Researcher: The target is a gamma-glutamylcyclotransferase AIG2-like domain-containing protein from Candidatus Roizmanbacteria: MIQYSMDPALKKVVFTFGTLYEPRITKALLGELPEYFDAELVGFSIYRGGPDQLPDKVKQDIIAHRGSLGGLTYHFAKPDDSENVITGRAWMITDLQEKILDAWERYPAWYQKQDVEVQDKQGHLKKAFVYTQDGDGDLVDLAVFERVPGGVQEYISEAKRVREDVLNHI

The starting nanobody is: QVQLVESGGGLVQPGGSLRLSCAASRSLSDILYIGWYRQAPGKERESVASHIRSREPYYADSVKGRFTISRDNAKNTVYLQMNSLKPEDTAVYYCTTLVRGAASYSWGQGTQVTVSS

This is the structural model for those sequences.
Amino acid sequence: MIQYSMDPALKKVVFTFGTLYEPRITKALLGELPEYFDAELVGFSIYRGGPDQLPDKVKQDIIAHRGSLGGLTYHFAKPDDSENVITGRAWMITDLQEKILDAWERYPAWYQKQDVEVQDKQGHLKKAFVYTQDGDGDLVDLAVFERVPGGVQEYISEAKRVREDVLNHI
Amino acid sequence: QVQLVESGGGLVQPGGSLRLSCAASRSLSDILYIGWYRQAPGKERESVASHIRSREPYYADSVKGRFTISRDNAKNTVYLQMNSLKPEDTAVYYCTTLVRGAASYSWGQGTQVTVSS
């Protein structure tokens, strides 16, 4: 069966909407830019968290690397009953690239994974997963959401460090 | 969790019309997304029409101007009106919904549409 034989080689699909929406950061993290499509995620909202919402292990890791938690904010997706639609990108990734993403997101200590279906530009539902949290945060107004706060270059540098670390410990 | 039951398929001549129905086991007021998909033999399932509650309906280019998605909240039923049918519209048609708060999309069993002279 032609359609059946394509599934065994299919890469996993991750939906991103924040920092990893930016191709320069995603390429730095994953080594090569995966194939992707623009997509929308229905039934989810974006929330902003700060230092007080971090798990203790994640706080300790960040303090060890940065010296403090000052000014830290982060975004996460969470399902809710709003009519919000998150716009983002769905990336076709390898198993190795997923391991690198897990390190970037500090899965499972910080972010979780949720299986979802996203809608492409042609209206097709495609299976994907998204990194989520079920914790507290402030609802983000999507009209003014900034995907890469603070600039791209610092994230590229961190992405390269995370990638190198994962590859050196395989 | 919502049950969806499609009906209204059948055999029709080219140029004819059919109206597909999708009866939902829950109130349509709880539905964020309604979609109609089709699958012809040997092909992948493709989107035909869809509607996210706060937006304009989407239609595939191949059906624009011929197909119309609609709903009747009193009957908890979603419709696909199909006009000017062509042989290439022959497929099994499926409805799908995302209910507010649901973990995943629900799908109907499908209804066969055959357009043949």
């Amino acid at each position: 069966m032609i359609q059946y034989s394509m599934d065994p080689a299919l890469k996993k699909v991750v939906f991103t909407f924040g920092t990893l929406y930016e191709p320069r950061i995603t390429k730095a993290l994953l080594g090569e830019l995966p194939e992707y499509f623009d997509a929308e995620l229905v039934g989810f909202s974006i929330y902003r968290g700060g230092p007080d919402q971090l798990p203790d292990k994640v706080k300790q890791d960040i303090i060890a690397h940065r010296g403090s938690l000052g000014g830290l904010t982060y975004h996460f997706a969470k399902p809710d009953d709003s009519e919000n639609v998150i716009t983002g990108r769905a990336w076709m990734i390898t198993d190795l690239q997923e391991k690198i993403l897990d390190a970037w997101e500090r899965y499972p200590a910080w972010y979780q994974k949720q299986d979802v279906e996203v809608q492409d530009k042609q209206g097709h539902l495609k299976k994907a997963f998204v990194y989520t949290q079920d914790g507290d945060g402030d609802l983000v107004d999507l009209a003014v959401f900034e995907r890469v706060p603070g600039g791209v270059q610092e994230y590229i540098s961190e992405a390269k460090r995370v990638r190198e670390d994962v590859l050196n410990h395989i | 969790q919502v049950q969806l039951v499609e009906s209204g398929g059948g055999l029709v001549q080219p140029g004819g019309s059919l109206r597909l129905s999708c009866a939902a086991s829950r109130s349509l007021s709880d539905i964020l997304y309604i979609g109609w998909y089709r699958q012809a033999p040997g092909k992948e399932r493709e989107s035909v029409a869809s509607h996210i509650r706060s937006r304009e309906p989407y239609y595939a280019d191949s059906v624009k101007g011929r197909f119309t998605i609609s709903r009747d909240n009193a009957k908890n039923t979603v419709y696909l009106q199909m006009n000017s049918l062509k042989p290439e519209d022959t497929a099994v048609y499926y409805c799908t919904t995302l209910v507010r708060g649901a973990a995943s999309y629900s799908w109907g069993q499908g209804t066969q549409v055959t357009v043949s002279s």

Where does it sit?

Modeller: On target strands bearing V42, F44, V85 and L125, beside an acidic loop with D80, D81 and E83. All three CDRs take part, along with framework residues. Numbering runs sequentially along each chain, without an antibody scheme. Every structure and binding outcome here is computed; none is measured.

Researcher: The first step is Y33A/Y105N. In CDR1, Y33 rests on target Q119 and L125; in CDR3, Y105 rests on target E117 and L125.

Modeller: Computed binding goes down sharply, and no reliable pose emerges. Removing both rings probably uncovers target L125, though the swaps' effects cannot be separated.

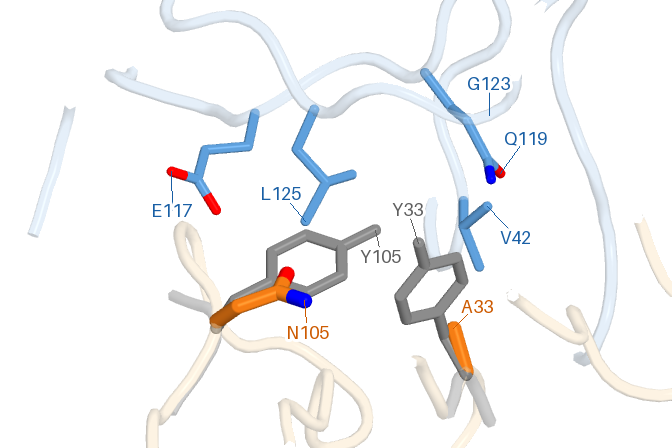
Y33A/Y105N near target E117, Q119 and L125, with old side chains gray, new ones orange and target residues blue. In every panel, a dashed line is a polar contact in that particular model; some don't hold up in repeat predictions, and the text doesn't count them.

Researcher: What about R55Y? This CDR2 arginine forms a salt bridge with target E40 and touches V85.

Modeller: It is expected to hurt, and the placement becomes uncertain. Tyrosine lacks the positive charge that pairs with E40, a likely reason.

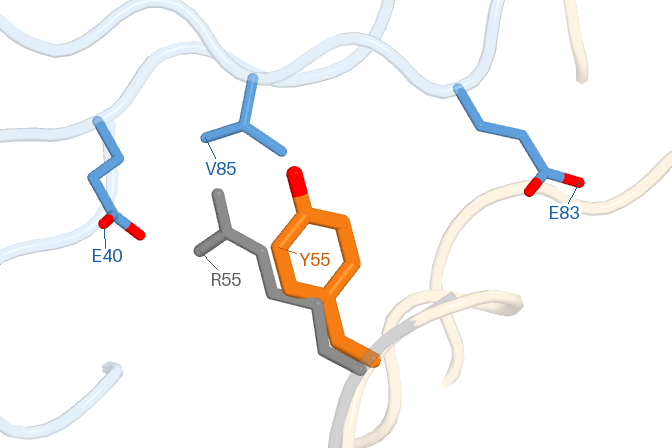
R55Y with target E40, E83 and V85.

Researcher: And Y105D, replacing the ring against target E117 and L125?

Modeller: That is predicted to be strongly deleterious, with no dependable pose. Aspartate offers the leucine little surface and may repel the glutamate.

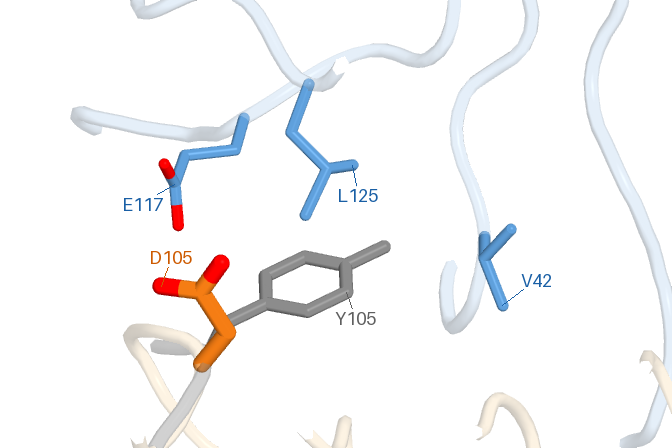
Y105D laid onto the earlier pose, near target E117 and L125.

Researcher: Next is I52W/R100K. CDR2's I52 contacts target V42. CDR3's R100 lies against target D81, hydrogen-bonds to its backbone and pairs with E83.

Modeller: Predicted affinity is far lower, and the binder finds no settled position. Tryptophan may be too bulky, or lysine may miss arginine's hydrogen bonds despite keeping the charge.

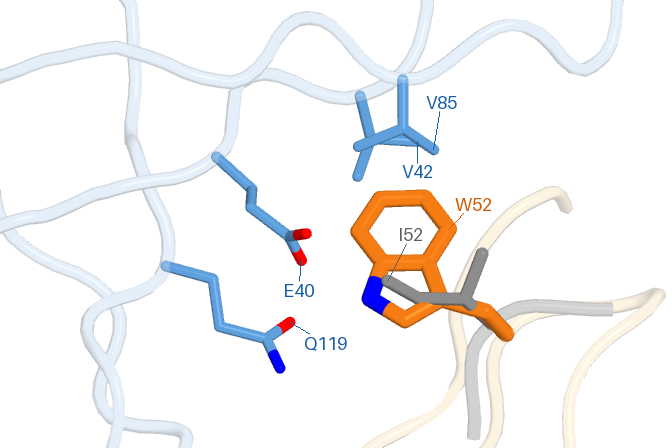
I52W laid onto the earlier pose, near target E40, V42 and V85.

Researcher: What of L32G/S54W? L32 in CDR1 leans on target V42, while S54 in CDR2 grazes target E83.

Modeller: The pair is computed to be very unfavorable, leaving the pose unresolved. Glycine gives up nonpolar packing and tryptophan could crowd the acidic loop; either might be responsible.

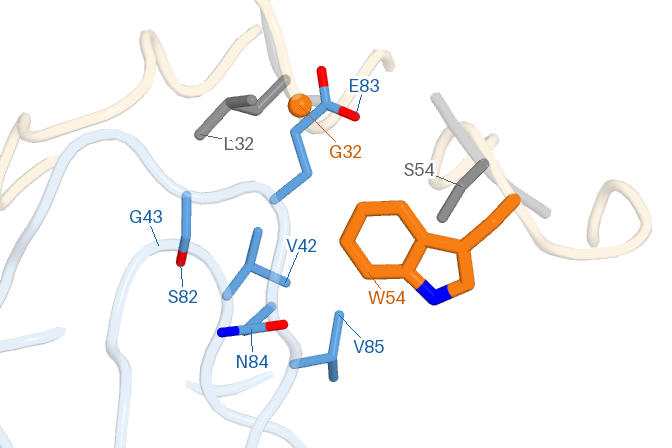
L32G/S54W with target V42, E83 and V85.

Researcher: Y105I puts a branched aliphatic group where the ring meets target E117 and L125.

Modeller: Computed binding goes down, without a trustworthy pose. Being hydrophobic seems insufficient here; the ring's reach or flat face may matter.

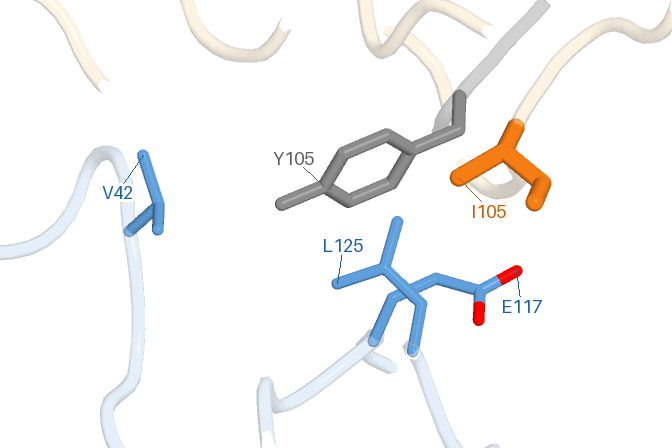
Y105I beside target E117 and L125.

Researcher: How does A103V fare? That CDR3 alanine only brushes target D115.

Modeller: It is predicted to be beneficial and becomes the incumbent. Valine reaches target F44, P79 and Q114, although binder R55 loses touch with target V85. The added methyl groups probably cover a largely nonpolar patch that alanine cannot reach.

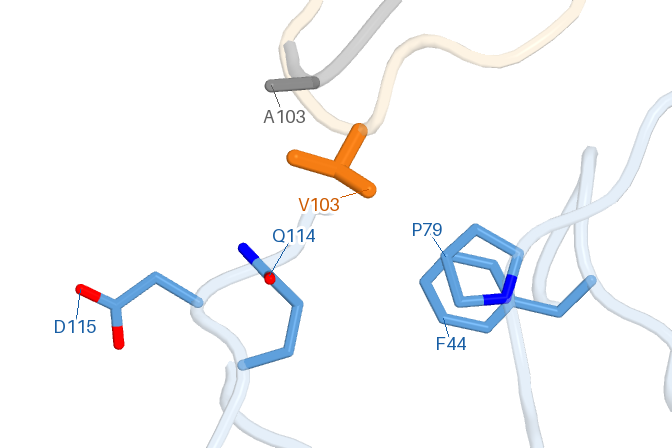
A103V with target F44, P79, Q114 and D115.

Researcher: On that background comes L32V/R100F. L32 now lies against target E83, and R100 still engages target D81 and E83.

Modeller: Predicted affinity is much lower, with no credible pose. Phenylalanine cannot pair with the acidic loop and valine has less reach, but neither swap is isolated.

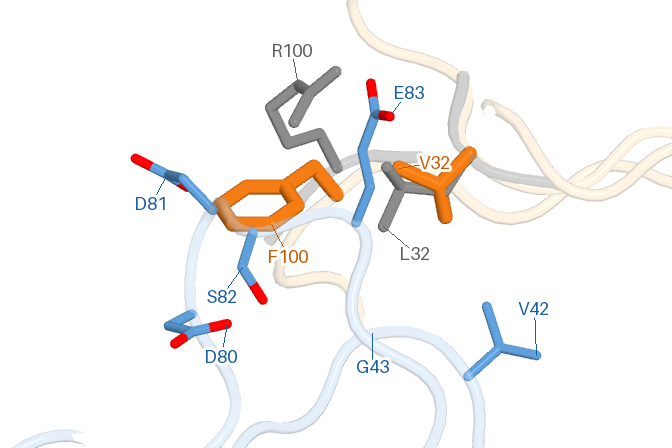
L32V/R100F laid onto the earlier pose, near target V42, D81 and E83.

Researcher: Then L32I/Y58I? L32 touches target E83. Y58, in CDR2, sits on target Q122 and G123 and hydrogen-bonds to the Q122 backbone.

Modeller: Computed binding goes up, so both swaps join the incumbent. I32 contacts target V42 as well as E83. I58 merely skims its neighbors, and binder S54 loses a hydrogen bond to target E83. Better packing at 32 might outweigh those losses, but the credit belongs to the pair.

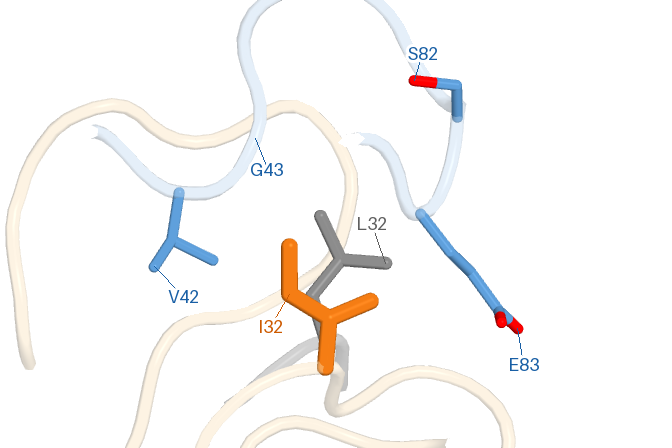
L32I with target V42 and E83.

Researcher: Now I52S/Y105L. I52 covers target V42 and V85, and Y105 still meets target E117 and L125.

Modeller: This is expected to hurt badly, and no pose is convincing. Serine presumably exposes the valines, while leucine, like isoleucine earlier, may be a poor substitute for the ring.

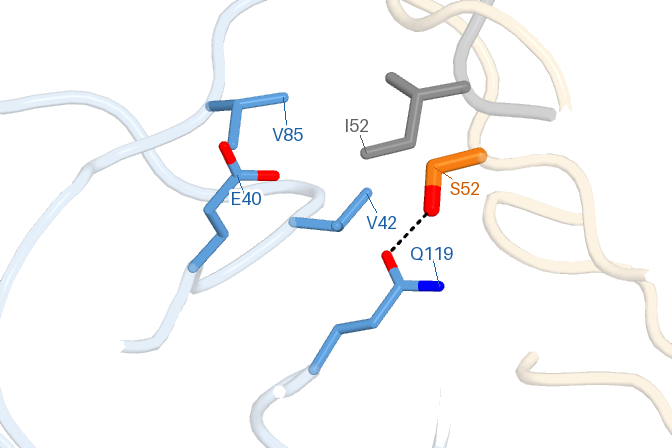
I52S near target V42 and V85.

Researcher: What about R100T/Y105F? R100 currently rests on target D81, and Y105 on target E117 and L125.

Modeller: Together they are predicted to be neutral, so the incumbent stays. Both new residues keep those contacts, and binder G101 gains a backbone hydrogen bond with target D80. This suggests that neither the hydroxyl at 105 nor the charge at 100 is essential here, though the swaps could offset each other.

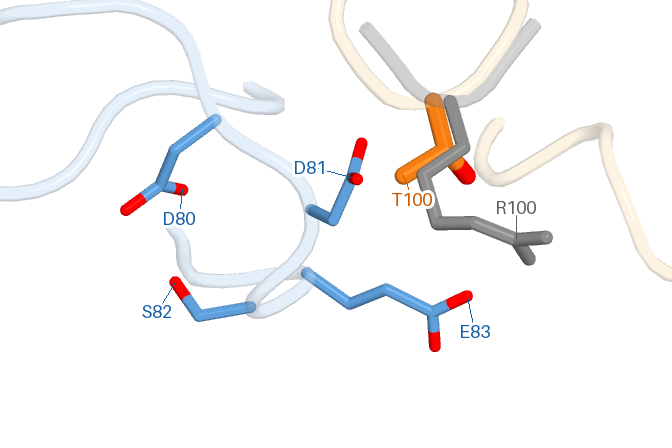
R100T beside target D80, D81 and E83.

Researcher: Next, Y33I/R55N. Y33 hydrogen-bonds to target Q119 and touches L125; R55 pairs with target E40.

Modeller: These are computed to be highly unfavorable, with the placement in doubt. Isoleucine cannot make that hydrogen bond, nor asparagine the salt bridge, so both may contribute.

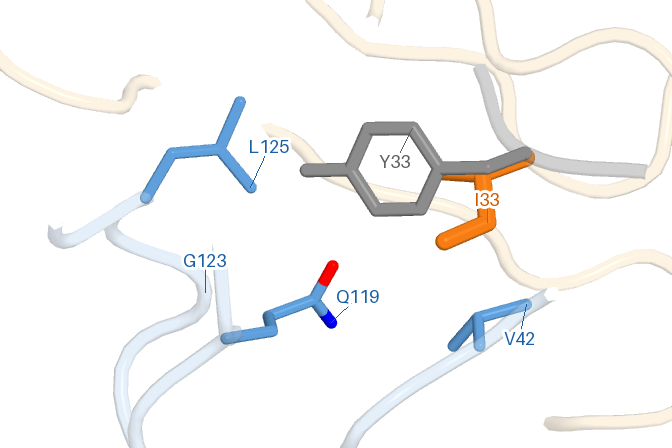
Y33I near target Q119 and L125.

Researcher: L98D/G101D changes CDR3, where L98 presses on target V42 and G101 lightly touches target D80 and D81.

Modeller: Computed binding goes down steeply, and no firm pose results. One carboxylate would face a nonpolar valine and the other an acidic loop, both plausible mismatches.

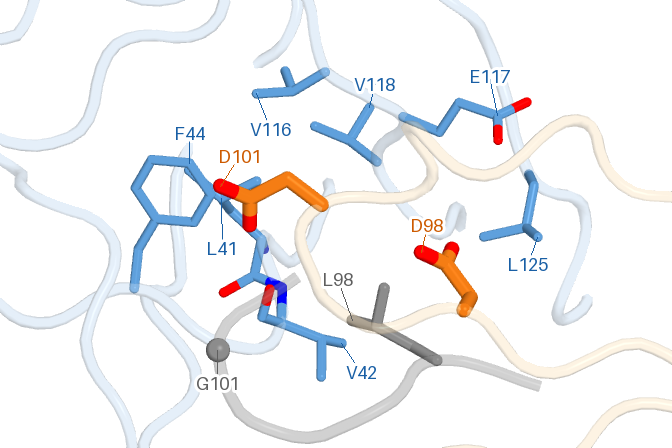
L98D/G101D laid onto the earlier pose, with target V42, F44 and E117.

Researcher: And L98R alone, replacing that same contact with target V42?

Modeller: It is predicted to be severely deleterious. Arginine hydrogen-bonds to the target's V42 backbone and lies on F44, while binder V103 loses F44. Binder G101 gains its backbone bond to target D80, to no avail. Taken with the aspartate variant, this suggests the spot prefers nonpolar packing to either charge.

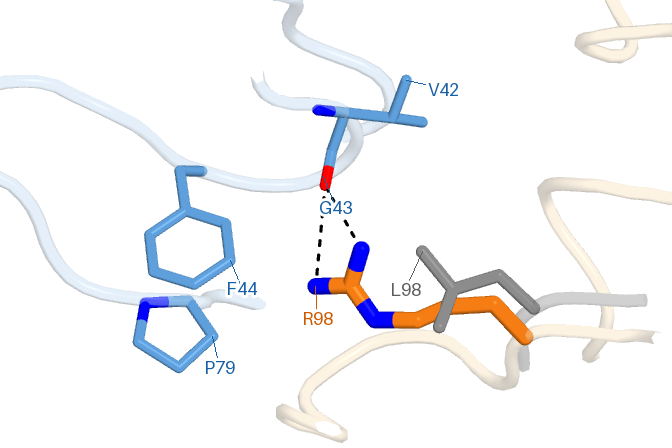
L98R with target V42, F44 and P79.

Researcher: What does R53T/S104E do? CDR2's R53 lies against target E83 and forms a salt bridge with it; CDR3's S104 has no lasting target contact.

Modeller: Predicted affinity is higher, making this the incumbent. T53 still touches E83, without the salt bridge, and E104 stays clear of the target. Binder I58 settles on target G123, and binder G101 bonds to the target's D80 backbone. That bond also appears in variants that bring no predicted gain, so the contacts do not clearly explain this result.

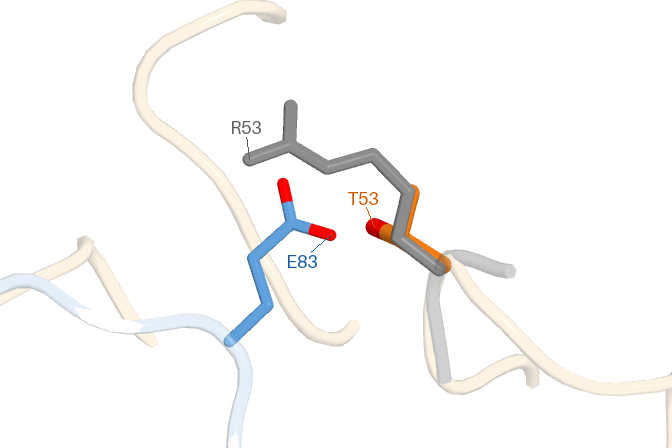
R53T beside target E83.

Researcher: Y105H places a smaller, more polar ring against target E117 and L125.

Modeller: Computed binding goes down. Histidine keeps both contacts and hydrogen-bonds to E117, while binder Y37 picks up target H124. Those additions apparently cannot replace a larger, more hydrophobic ring.

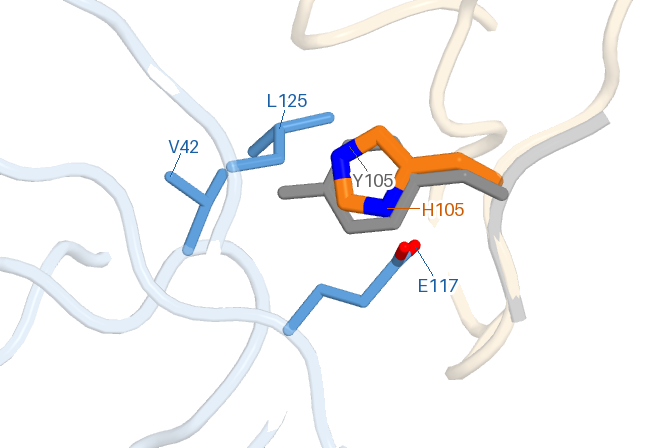
Y105H with target E117 and L125.

Researcher: And T53I/Y105D, with T53 touching target E83 and Y105 on target E117 and L125?

Modeller: The combination is expected to hurt greatly and yields no reliable pose. Y105D alone has a similarly large predicted cost on the starting design, so this says little about isoleucine at 53.

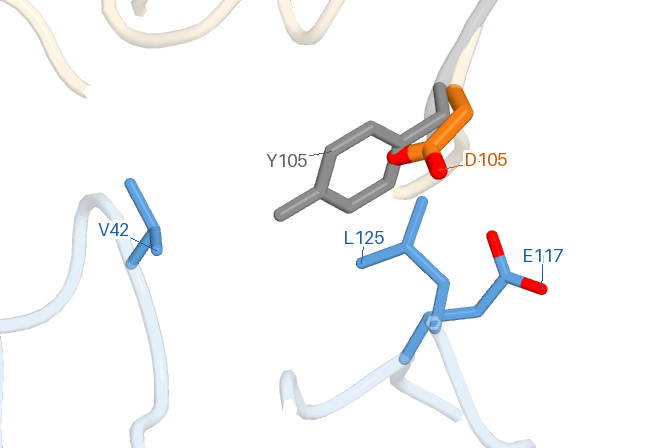
T53I/Y105D, showing position 105 laid onto the earlier pose near target E117 and L125.

Researcher: Which design is best overall?

Modeller: The one carrying L32I/R53T/Y58I/A103V/S104E. Its predicted binding is far better than the start's, and its interface is modelled with confidence.

Its sequence is: QVQLVESGGGLVQPGGSLRLSCAASRSLSDIIYIGWYRQAPGKERESVASHITSREPIYADSVKGRFTISRDNAKNTVYLQMNSLKPEDTAVYYCTTLVRGAVEYSWGQGTQVTVSS

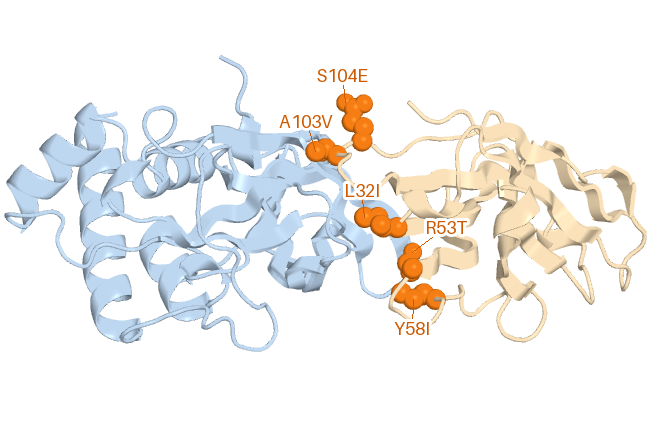
The final complex, with the target pale blue, the binder pale orange and side chains that differ from the start as orange spheres.

Researcher: So what does this target want from a binder?

Modeller: The predictions favor compact nonpolar side chains around target V42, supplied by binder I32, I52 and L98, and valine at 103 against target F44 and P79. Over target L125 they favor aromatic rings: tyrosine or probably phenylalanine at 105, and tyrosine at 33, though that position only changes in paired swaps.

They also favor keeping binder R55 opposite target E40. Framework residues Y37 and S47 hydrogen-bond to the target backbone between G123 and L125, but are never varied. At the acidic loop, binder G101 bonds to the D80 backbone and R100 pairs with E83, yet positive charge looks negotiable there: threonine appears tolerated at both 53 and 100.

The predictions argue against charge at 98 and against aliphatic, acidic or small polar residues at 105. Less certainly, they disfavor tryptophan or serine at 52. An extra hydrogen bond does not appear to make up for poorer nonpolar packing on this surface.